# Fitting an antibody to the ATP synthase epsilon subunit

How can a binder cover exposed hydrophobic side chains while satisfying the charges and backbone groups beside them? That is the problem at this site on subunit epsilon of F0F1 ATP synthase, where strands and loops mix oily, acidic and basic residues. The binder is an antibody Fv. All structures and binding effects described here are computed, and none is measured.

Target: MKIKIVTPYKIVEFNNAKLIVFKTVEGEMGVLDKRAPIITKLAISDVRIQTEEGEEKLKVIDGFLHCDGNSNVVILTEEVGKPEEFDPHKFRKEE

Starting design: VH: QVQLVQSGAEVKKPGASVKVSCKASGYTSTIYLLSWVRQAPGQGLEWMGWILIGSGITSYNQKLQGRVTMTTDTSTSTAYMELRSLRSDDTAVYYCARGRADDRASFYYWGQGTLVTVSS VL: DIVMTQSPDSLAVSLGERATINCKSSQSLLSPKPKRNLLTWYQQKPGQPPKLLIYWGSRRASGVPDRFSGSGSGTDFTLTISSLQAEDVAVYYCQSSKNFRPTFGQGTKLEIK

A model of the two together, with the target as the first chain:
């Protein structure tokens, strides 16, 4: 499964992902390889990506996720980074 | 170098639909947002929406929700904007515009514009 | 949506003099990471598409003369032309790109006095 996380400034890629877990406004959701097509809106949340080398945890700031059903996932978000790089008080106040 | 070439001017009656094309030339192998922006005569710029080339995710201006559809044909490097249920106040020049890989949300490249006239 | 308000709506400036155009946003345009103002300035001449002048509040696009500068942060932004030339007669627009939902100011018409 290929995952592309697109921001205004960069693309972050994962070429051999097995699972992505993310949060929507309705709850946490996971996408496995060869999943049925889905488009959903993301909440401000942690995203977990499992690869052969282990699990990577990232934070995204709102956005959209599109799974095309052919092992391609695209996330459009304003920001992506490691969770420790974000100020939790700032985002709690913005809710 | 990226160029955006749009379809020619159109004259429509109220209630009709219009579909404007925007063909990209130059190398466009990366994911980018393609926006449509319109400008009524003597008026300012109004963003209509964007489509994320490469995935098909769209976002539309709330004022136009339900009347606008944006699509792409990657085999011809062409994007389309369709506006339905035309009114006389939809008379405008319609632009396609896009950003760069390091600044996708600003409009570095613009099409030449397509005049759409809606008159009875 | 973020409302962008420009002032003045129009101005006339003598050749070689300084022109100043203001833009105010209804919300802060400062991105927390990277720290950037999501504010863009465009120039539009009659019969032409807009041309990008300034991005991220203060960075000049390639080929834009040094007399154009952008300043400000958060909600208050300024476009300055330090020495007006005849080819600078145009309408100028600011734009927020925050939340991937572009909104434009109403425009400022710049004329020679």
């Amino acid at each position: 499964m290929k995952i592309k996380i697109v921001t205004p400034y960069k693309i972050v890629e994962f070429n051999n992902a097995k699972l992505i877990v993310f949060k929507t406004v309705e709850g946490e959701m996971g996408v496995l390889d060869k999943r049925a097509p889905i488009i959903t809106k993301l909440a401000i949340s942690d995203v977990r990506i499992q690869t052969e080398e282990g699990e990577e945890k990232l934070k995204v700031i709102d956005g959209f996720l599109h799974c095309d059903g052919n092992s391609n996932v695209v996330i459009l978000t304003e920001e992506v980074g490691k969770p420790e790089e974000f100020d939790p008080h700032k985002f709690r106040k913005e809710e | 170098q990226v160029q955006l070439v749009q379809s020619g001017a159109e004259v429509k009656k109220p209630g009709a639909s219009v579909k404007v094309s925007c063909k990209a030339s130059g190398y466009t192998s990366t994911i980018y947002l393609l926006s449509w922006v319109r400008q009524a005569p003597g008026q300012g710029l109004e963003w209509m929406g964007w489509i994320l080339i490469g995935s098909g995710i769209t976002s539309y201006n709330q004022k136009l929700q339900g009347r606008v559809t944006m699509t792409t044909d990657t085999s011809t490097s062409t994007a389309y904007m369709e506006l339905r249920s035309l009114r006389s106040d939809d008379t405008a020049v319609y632009y396609c515009a896009r950003g760069r890989a390091d600044d996708r949300a600003s409009f570095y490249y613009w099409g030449q514009g397509t005049l759409v006239t809606v008159s009875s | 949506d973020i409302v962008m308000t420009q002032s003045p709506d129009s101005l006339a400036v003598s050749l070689g003099e300084r022109a100043t155009i203001n833009c105010k946003s209804s919300q802060s345009l400062l991105s927390p990471k990277p720290k950037r103002n999501l504010l863009t300035w465009y120039q539009q001449k009659p019969g032409q598409p807009p041309k990008l002048l300034i991005y991220w509040g203060s960075r000049r696009a390639s080929g834009v003369p040094d007399r154009f500068s952008g300043s400000g942060s958060g909600t208050d932004f300024t476009l300055t032309i330090s020495s007006l030339q005849a080819e600078d007669v145009a309408v100028y627009y600011c734009q927020s790109s925050k939340n991937f939902r572009p909104t434009f100011g109403q425009g400022t018409k710049l004329e020679i006095k």

The prefixes H: and L: mark the antibody's heavy and light chains, and unprefixed residues belong to the target. Numbering is sequential along each chain. Each mutant is made from, and compared with, the current lead, the best design so far.

## 1. H:Ser55Ile and L:Ser31Lys

Would you expect these changes to loosen the binder's hold on the target?

Result: Yes, the predicted hold loosens, and the starting design stays. In CDR-H2, H:Ser55 lies against Val74 and hydrogen-bonds through its backbone to His66. In CDR-L1, L:Ser31 only grazes Glu79. The mutant has no reliable pose. Isoleucine may crowd a snug spot, but either change could be responsible.

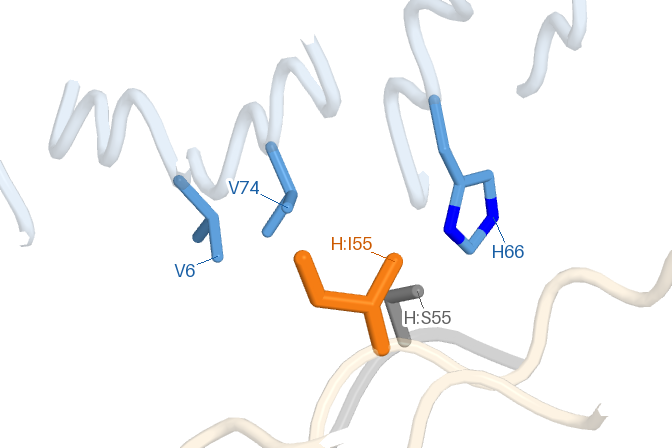
H:Ser55Ile, laid onto the earlier design's pose near Val6, His66 and Val74, with the old side chain gray, the new one orange and target residues blue. Only one of the repeated predictions is pictured each time, with dashes for its possible hydrogen bonds; some don't hold up in repeat predictions, and the text doesn't count them.

## 2. L:Pro34Ser and L:Phe100Tyr

Should we expect this pair to leave binding intact, or alter it?

Result: Alter it, for the better, by prediction; this becomes the current lead. L:Ser34 keeps proline's contact with Tyr9 and adds backbone and side-chain hydrogen bonds to Glu79, using donors that proline lacks. In CDR-L3, L:Tyr100 gives up Thr7 but still covers Pro8, Leu76, Thr77 and Glu78, and its hydroxyl bonds to the Thr77 backbone. Both changes plausibly help by adding polar bonds to existing packing.

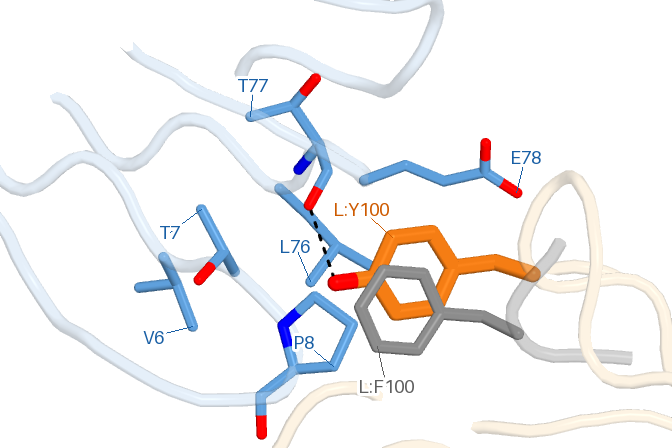
L:Phe100Tyr beside Pro8, Leu76, Thr77 and Glu78.

## 3. H:Ala105Tyr and L:Gln27Asn

Do these changes give the target a stronger partner than the current lead?

Result: No, a much weaker one is predicted. H:Ala105 in CDR-H3 rests against Pro8, while L:Gln27 merely brushes Glu94. The mutant cannot be placed with confidence. A tyrosine ring that overfills alanine's space is the likelier cause, though it is not tested alone.

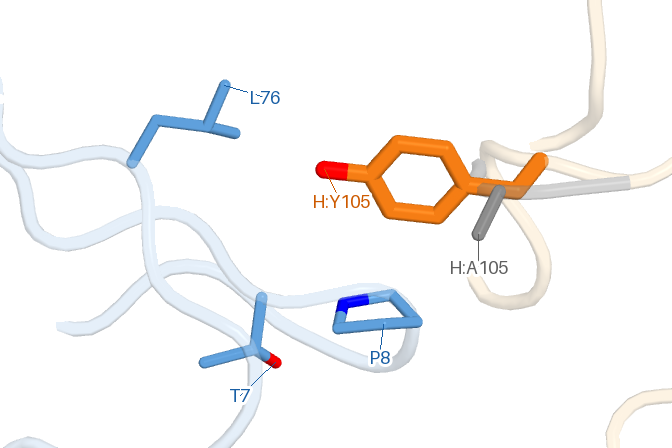
H:Ala105Tyr near Thr7, Pro8 and Leu76.

## 4. L:Asn99Ala and L:Tyr100Arg

Should this pair go into an affinity-maturation round?

Result: No; it is predicted to undermine binding severely. L:Asn99 bonds to Glu78 through its backbone, which alanine could in principle also do. Arginine might seem suited to that acidic neighbour, but it replaces a ring fitted against Pro8 and Leu76 with a flexible, charged chain. That probably matters more, although no dependable pose emerges to show it.

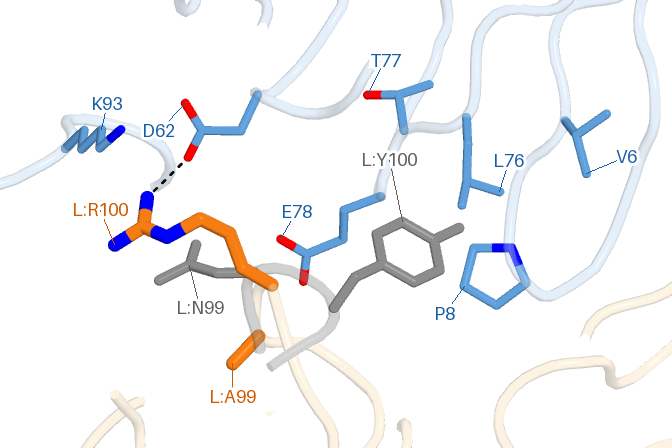
L:Tyr100Arg and L:Asn99Ala with Pro8, Leu76, Thr77 and Glu78.

## 5. H:Ser55Thr and L:Lys33Leu

Would you expect these changes to loosen the hold?

Result: No, the predicted hold is about the same, and neither is kept. H:Thr55 preserves serine's contacts with His66 and Val74. L:Leu33 loses lysine's salt bridge to Glu85 and its contacts with Val80 and Gly81, but stays against Glu79, Glu85 and Phe86. It also gains a backbone bond to Glu79 and removes a positive charge near Lys10, so gains and losses may cancel.

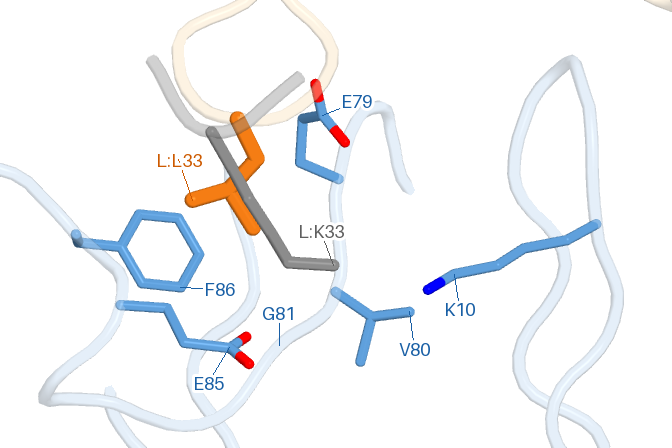
L:Lys33Leu among Lys10, Glu79, Val80, Glu85 and Phe86.

## 6. H:Leu52Ile and H:Gly56Asn

Will these CDR-H2 changes leave binding intact, or alter it?

Result: Alter it, much for the worse, in the prediction. H:Leu52 touches Leu76, and H:Gly56 makes no steady target contact. The mutant's placement is uncertain, and the contacts do not explain the loss. Isoleucine branches closer to the backbone and asparagine is less pliable than glycine, so either might distort the loop.

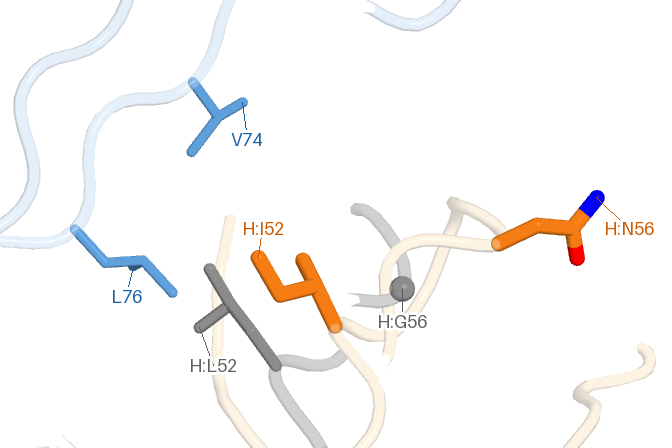
H:Leu52Ile and H:Gly56Asn near Val74 and Leu76.

## 7. H:Ser59Arg and L:Tyr100Thr

Does this mutant offer the target a stronger partner?

Result: No, its computed binding is far weaker. H:Ser59 only skims Phe64, and arginine brings bulk and charge to that hydrophobic edge. Threonine keeps a hydroxyl at L:100 but is probably too short to span Pro8 and Leu76 or bond to Thr77. Without a trustworthy pose, both remain suspects.

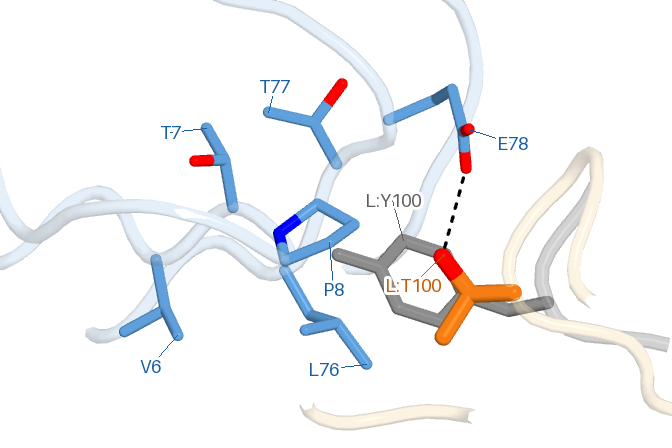
L:Tyr100Thr facing Pro8, Leu76, Thr77 and Glu78.

## 8. H:Ala101Asp and L:Ser97Gly

Do these changes belong in an affinity-maturation round?

Result: Yes; they are predicted to boost binding, and both enter the current lead. H:Asp101, like alanine, hardly reaches Pro8 and Tyr9, and L:Gly97 gives up serine's faint touch on Glu78. Elsewhere, L:Lys98 comes against Glu78, and H:Ser55 trades packing with His66 for a side-chain hydrogen bond. The benefit may come from loop adjustment, since direct contacts do not account for it.

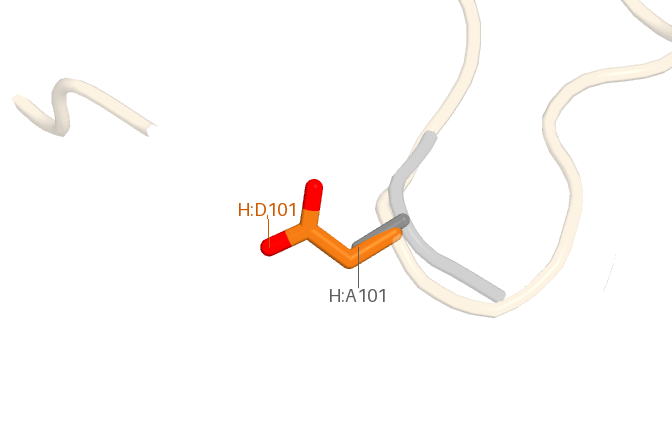
H:Ala101Asp, with no target residue close enough to be drawn.

## 9. L:Ser34Pro and L:Tyr100Phe

Would you expect restoring these starting residues to loosen the hold?

Result: Yes, the predicted hold loosens greatly. L:Pro34 still meets Tyr9 but forms no hydrogen bonds to Glu79. L:Phe100 covers the same patch as tyrosine, plus Thr7 and Glu78, yet cannot bond to the Thr77 backbone. With packing at these positions preserved, the polar bonds look important, though the two changes cannot be weighed separately.

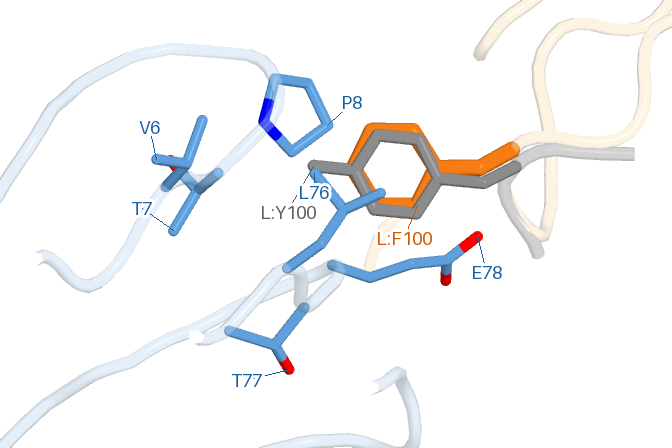
L:Tyr100Phe against Thr7, Pro8, Leu76, Thr77 and Glu78.

## 10. H:Trp50Asn and H:Arg104Thr

Should we expect binding to stay intact with this pair, or to shift?

Result: Predicted binding shifts sharply for the worse. H:Trp50 covers Phe64 and Leu76. H:Arg104 lies along Val6, Pro8 and Ile11, reaches the backbones of Thr7 and Lys10 with its side chain, and pairs backbone to backbone with Pro8. No convincing pose remains, probably because the short replacements supply neither tryptophan's broad face nor arginine's reach.

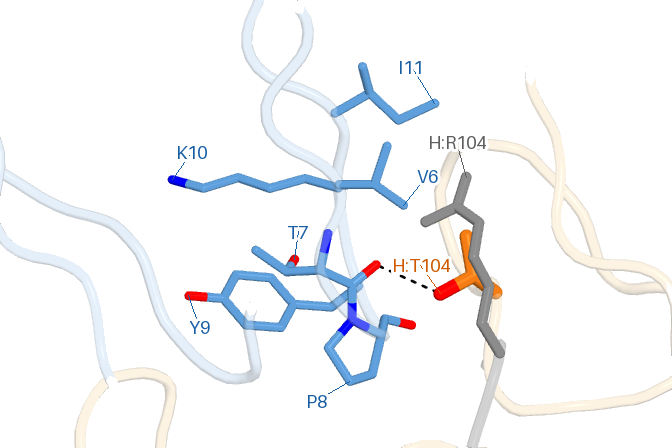
H:Arg104Thr beside Val6, Thr7, Pro8, Lys10 and Ile11.

## 11. L:Ser34Tyr and L:Tyr100Thr

Does this pair give the target a stronger partner than the current lead?

Result: No, a far weaker one is expected. L:Tyr34 keeps the Tyr9 contact but loses serine's bonds to Glu79. L:Thr100 no longer meets Pro8 or Leu76, only skirts Thr77 and Glu78, and makes no bond to the Thr77 backbone. Both positions still carry a hydroxyl, which suggests that its placement is what counts.

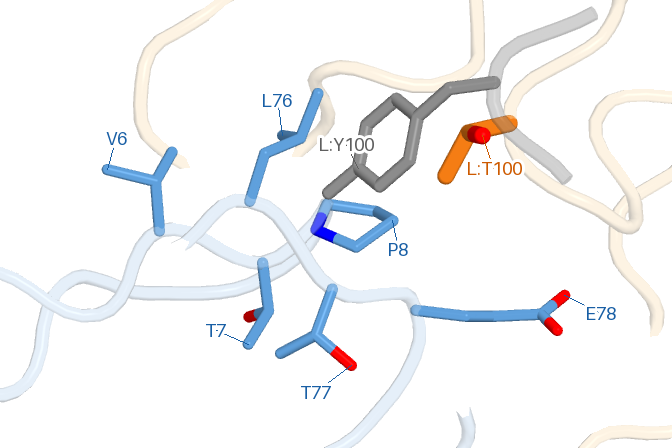
L:Tyr100Thr near Pro8, Leu76, Thr77 and Glu78.

## 12. H:Leu52Pro and H:Arg104Ser

Should these changes go forward to affinity maturation?

Result: No; modelled binding falls steeply, and the pose is unreliable. H:Leu52 now only brushes Val74, but proline could bend CDR-H2. Serine at H:104 is too short to reproduce arginine's contacts from Val6 to Ile11. This echoes mutant 10, though neither mutant isolates the arginine.

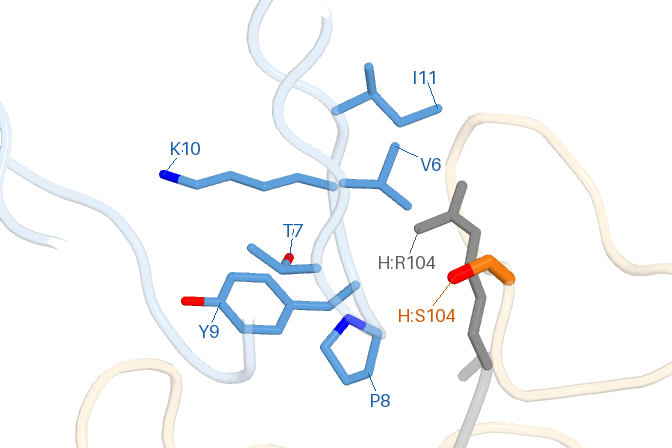
H:Arg104Ser with Val6, Thr7, Pro8, Lys10 and Ile11.

## 13. H:Asp103Leu and L:Gln27Asn

Would you expect this mutant to hold the target more loosely?

Result: No, the computed hold is essentially unchanged, and the current lead stays. H:103 bonds to Pro8 backbone to backbone, which leucine does as well as aspartate. Neither residue at L:27 makes steady contact. Elsewhere, H:Leu33 gains Leu76 and L:Lys33 loses its salt bridge. Tolerance of L:Gln27Asn here points toward H:Ala105Tyr as the problem in mutant 3.

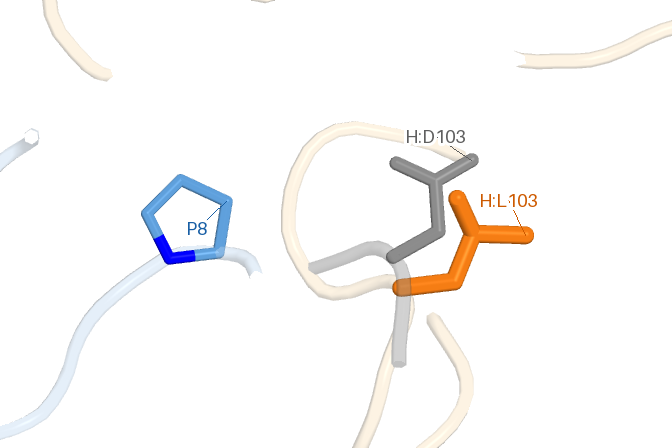
H:Asp103Leu next to Pro8.

## 14. H:Asp101Met and L:Arg36Lys

Will this pair leave binding intact, or alter it?

Result: Alter it, for the worse, according to the prediction. H:Met101 stays at the fringe of Pro8 and Tyr9, and L:Lys36 rests against Tyr9 as arginine does. H:Arg104, however, loses its bond to the Lys10 backbone. An indirect shift in CDR-H3 is possible, but the changed residues' own contacts explain little.

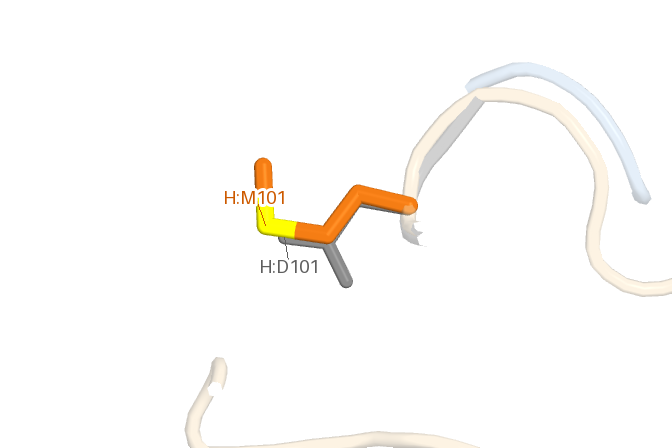
H:Asp101Met, with no target residue near enough to be drawn.

## 15. H:Ala105Val and L:Leu38Tyr

Do these changes give the target a stronger partner?

Result: Yes, a stronger one is predicted, and both are kept. H:Val105 retains alanine's contact with Pro8, while L:Tyr38 meets Pro8 where leucine meets Glu78. A modestly larger aliphatic group and an aromatic ring may enclose the proline better. The gain comes despite L:Pro32 leaving Glu79 and L:Lys33 losing its Val80 contact and its backbone bond to Glu79.

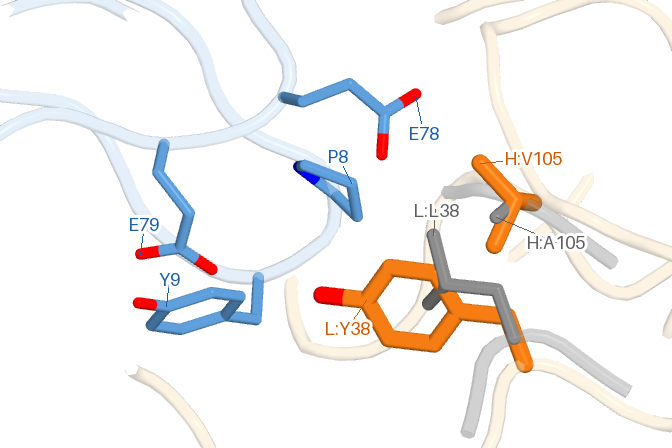
L:Leu38Tyr and H:Ala105Val with Pro8, Tyr9, Glu78 and Glu79.

## The overall best design

Mutant 15 is the best design, with a confidently modelled interface and far better predicted binding than the start. It carries H:Ala101Asp, H:Ala105Val, L:Pro34Ser, L:Leu38Tyr, L:Ser97Gly and L:Phe100Tyr.

Final design: VH: QVQLVQSGAEVKKPGASVKVSCKASGYTSTIYLLSWVRQAPGQGLEWMGWILIGSGITSYNQKLQGRVTMTTDTSTSTAYMELRSLRSDDTAVYYCARGRDDDRVSFYYWGQGTLVTVSS VL: DIVMTQSPDSLAVSLGERATINCKSSQSLLSPKSKRNYLTWYQQKPGQPPKLLIYWGSRRASGVPDRFSGSGSGTDFTLTISSLQAEDVAVYYCQSGKNYRPTFGQGTKLEIK

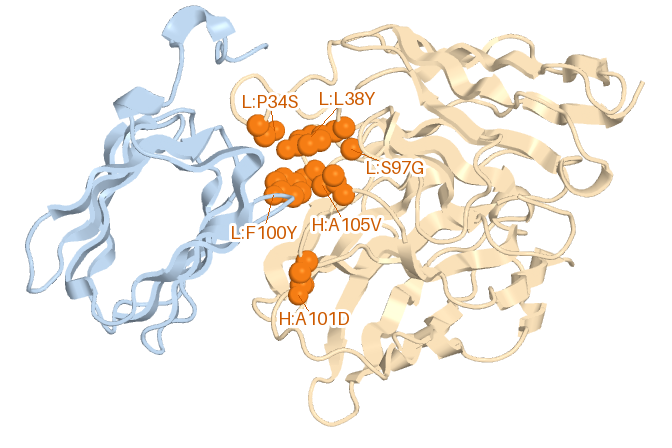
The whole final complex, with the target pale blue, the binder pale orange and side chains that differ from the start as orange spheres.

## What this target wants from a binder

The predictions favor surrounding Pro8 while hydrogen-bonding to nearby backbone. Tyrosine at L:100 spans Pro8 and Leu76 and bonds to Thr77. Arginine at H:104 stretches along Val6, Pro8 and Ile11 and bonds to Thr7 and Lys10. A compact hydrophobic residue at H:105 and an aromatic one at L:38 complete the enclosure.

On the neighbouring strands, they favor keeping H:Trp50, H:Leu52 and H:Ile57 over Phe64, His66 and Leu76, with serine or threonine at H:55. Serine is favored at L:34 beside Tyr9, although its bonds to Glu79 are not evident in the final model. H:Asp101 and L:Gly97 are favored as a pair, for unclear reasons. H:103, L:27 and L:33 appear more tolerant.

The predictions argue against losing the ring or hydroxyl at L:100, shortening H:50 or H:104, placing a large ring at H:105, and disturbing H:52 or H:56. Because every mutant pairs two changes, each single-position preference remains an inference.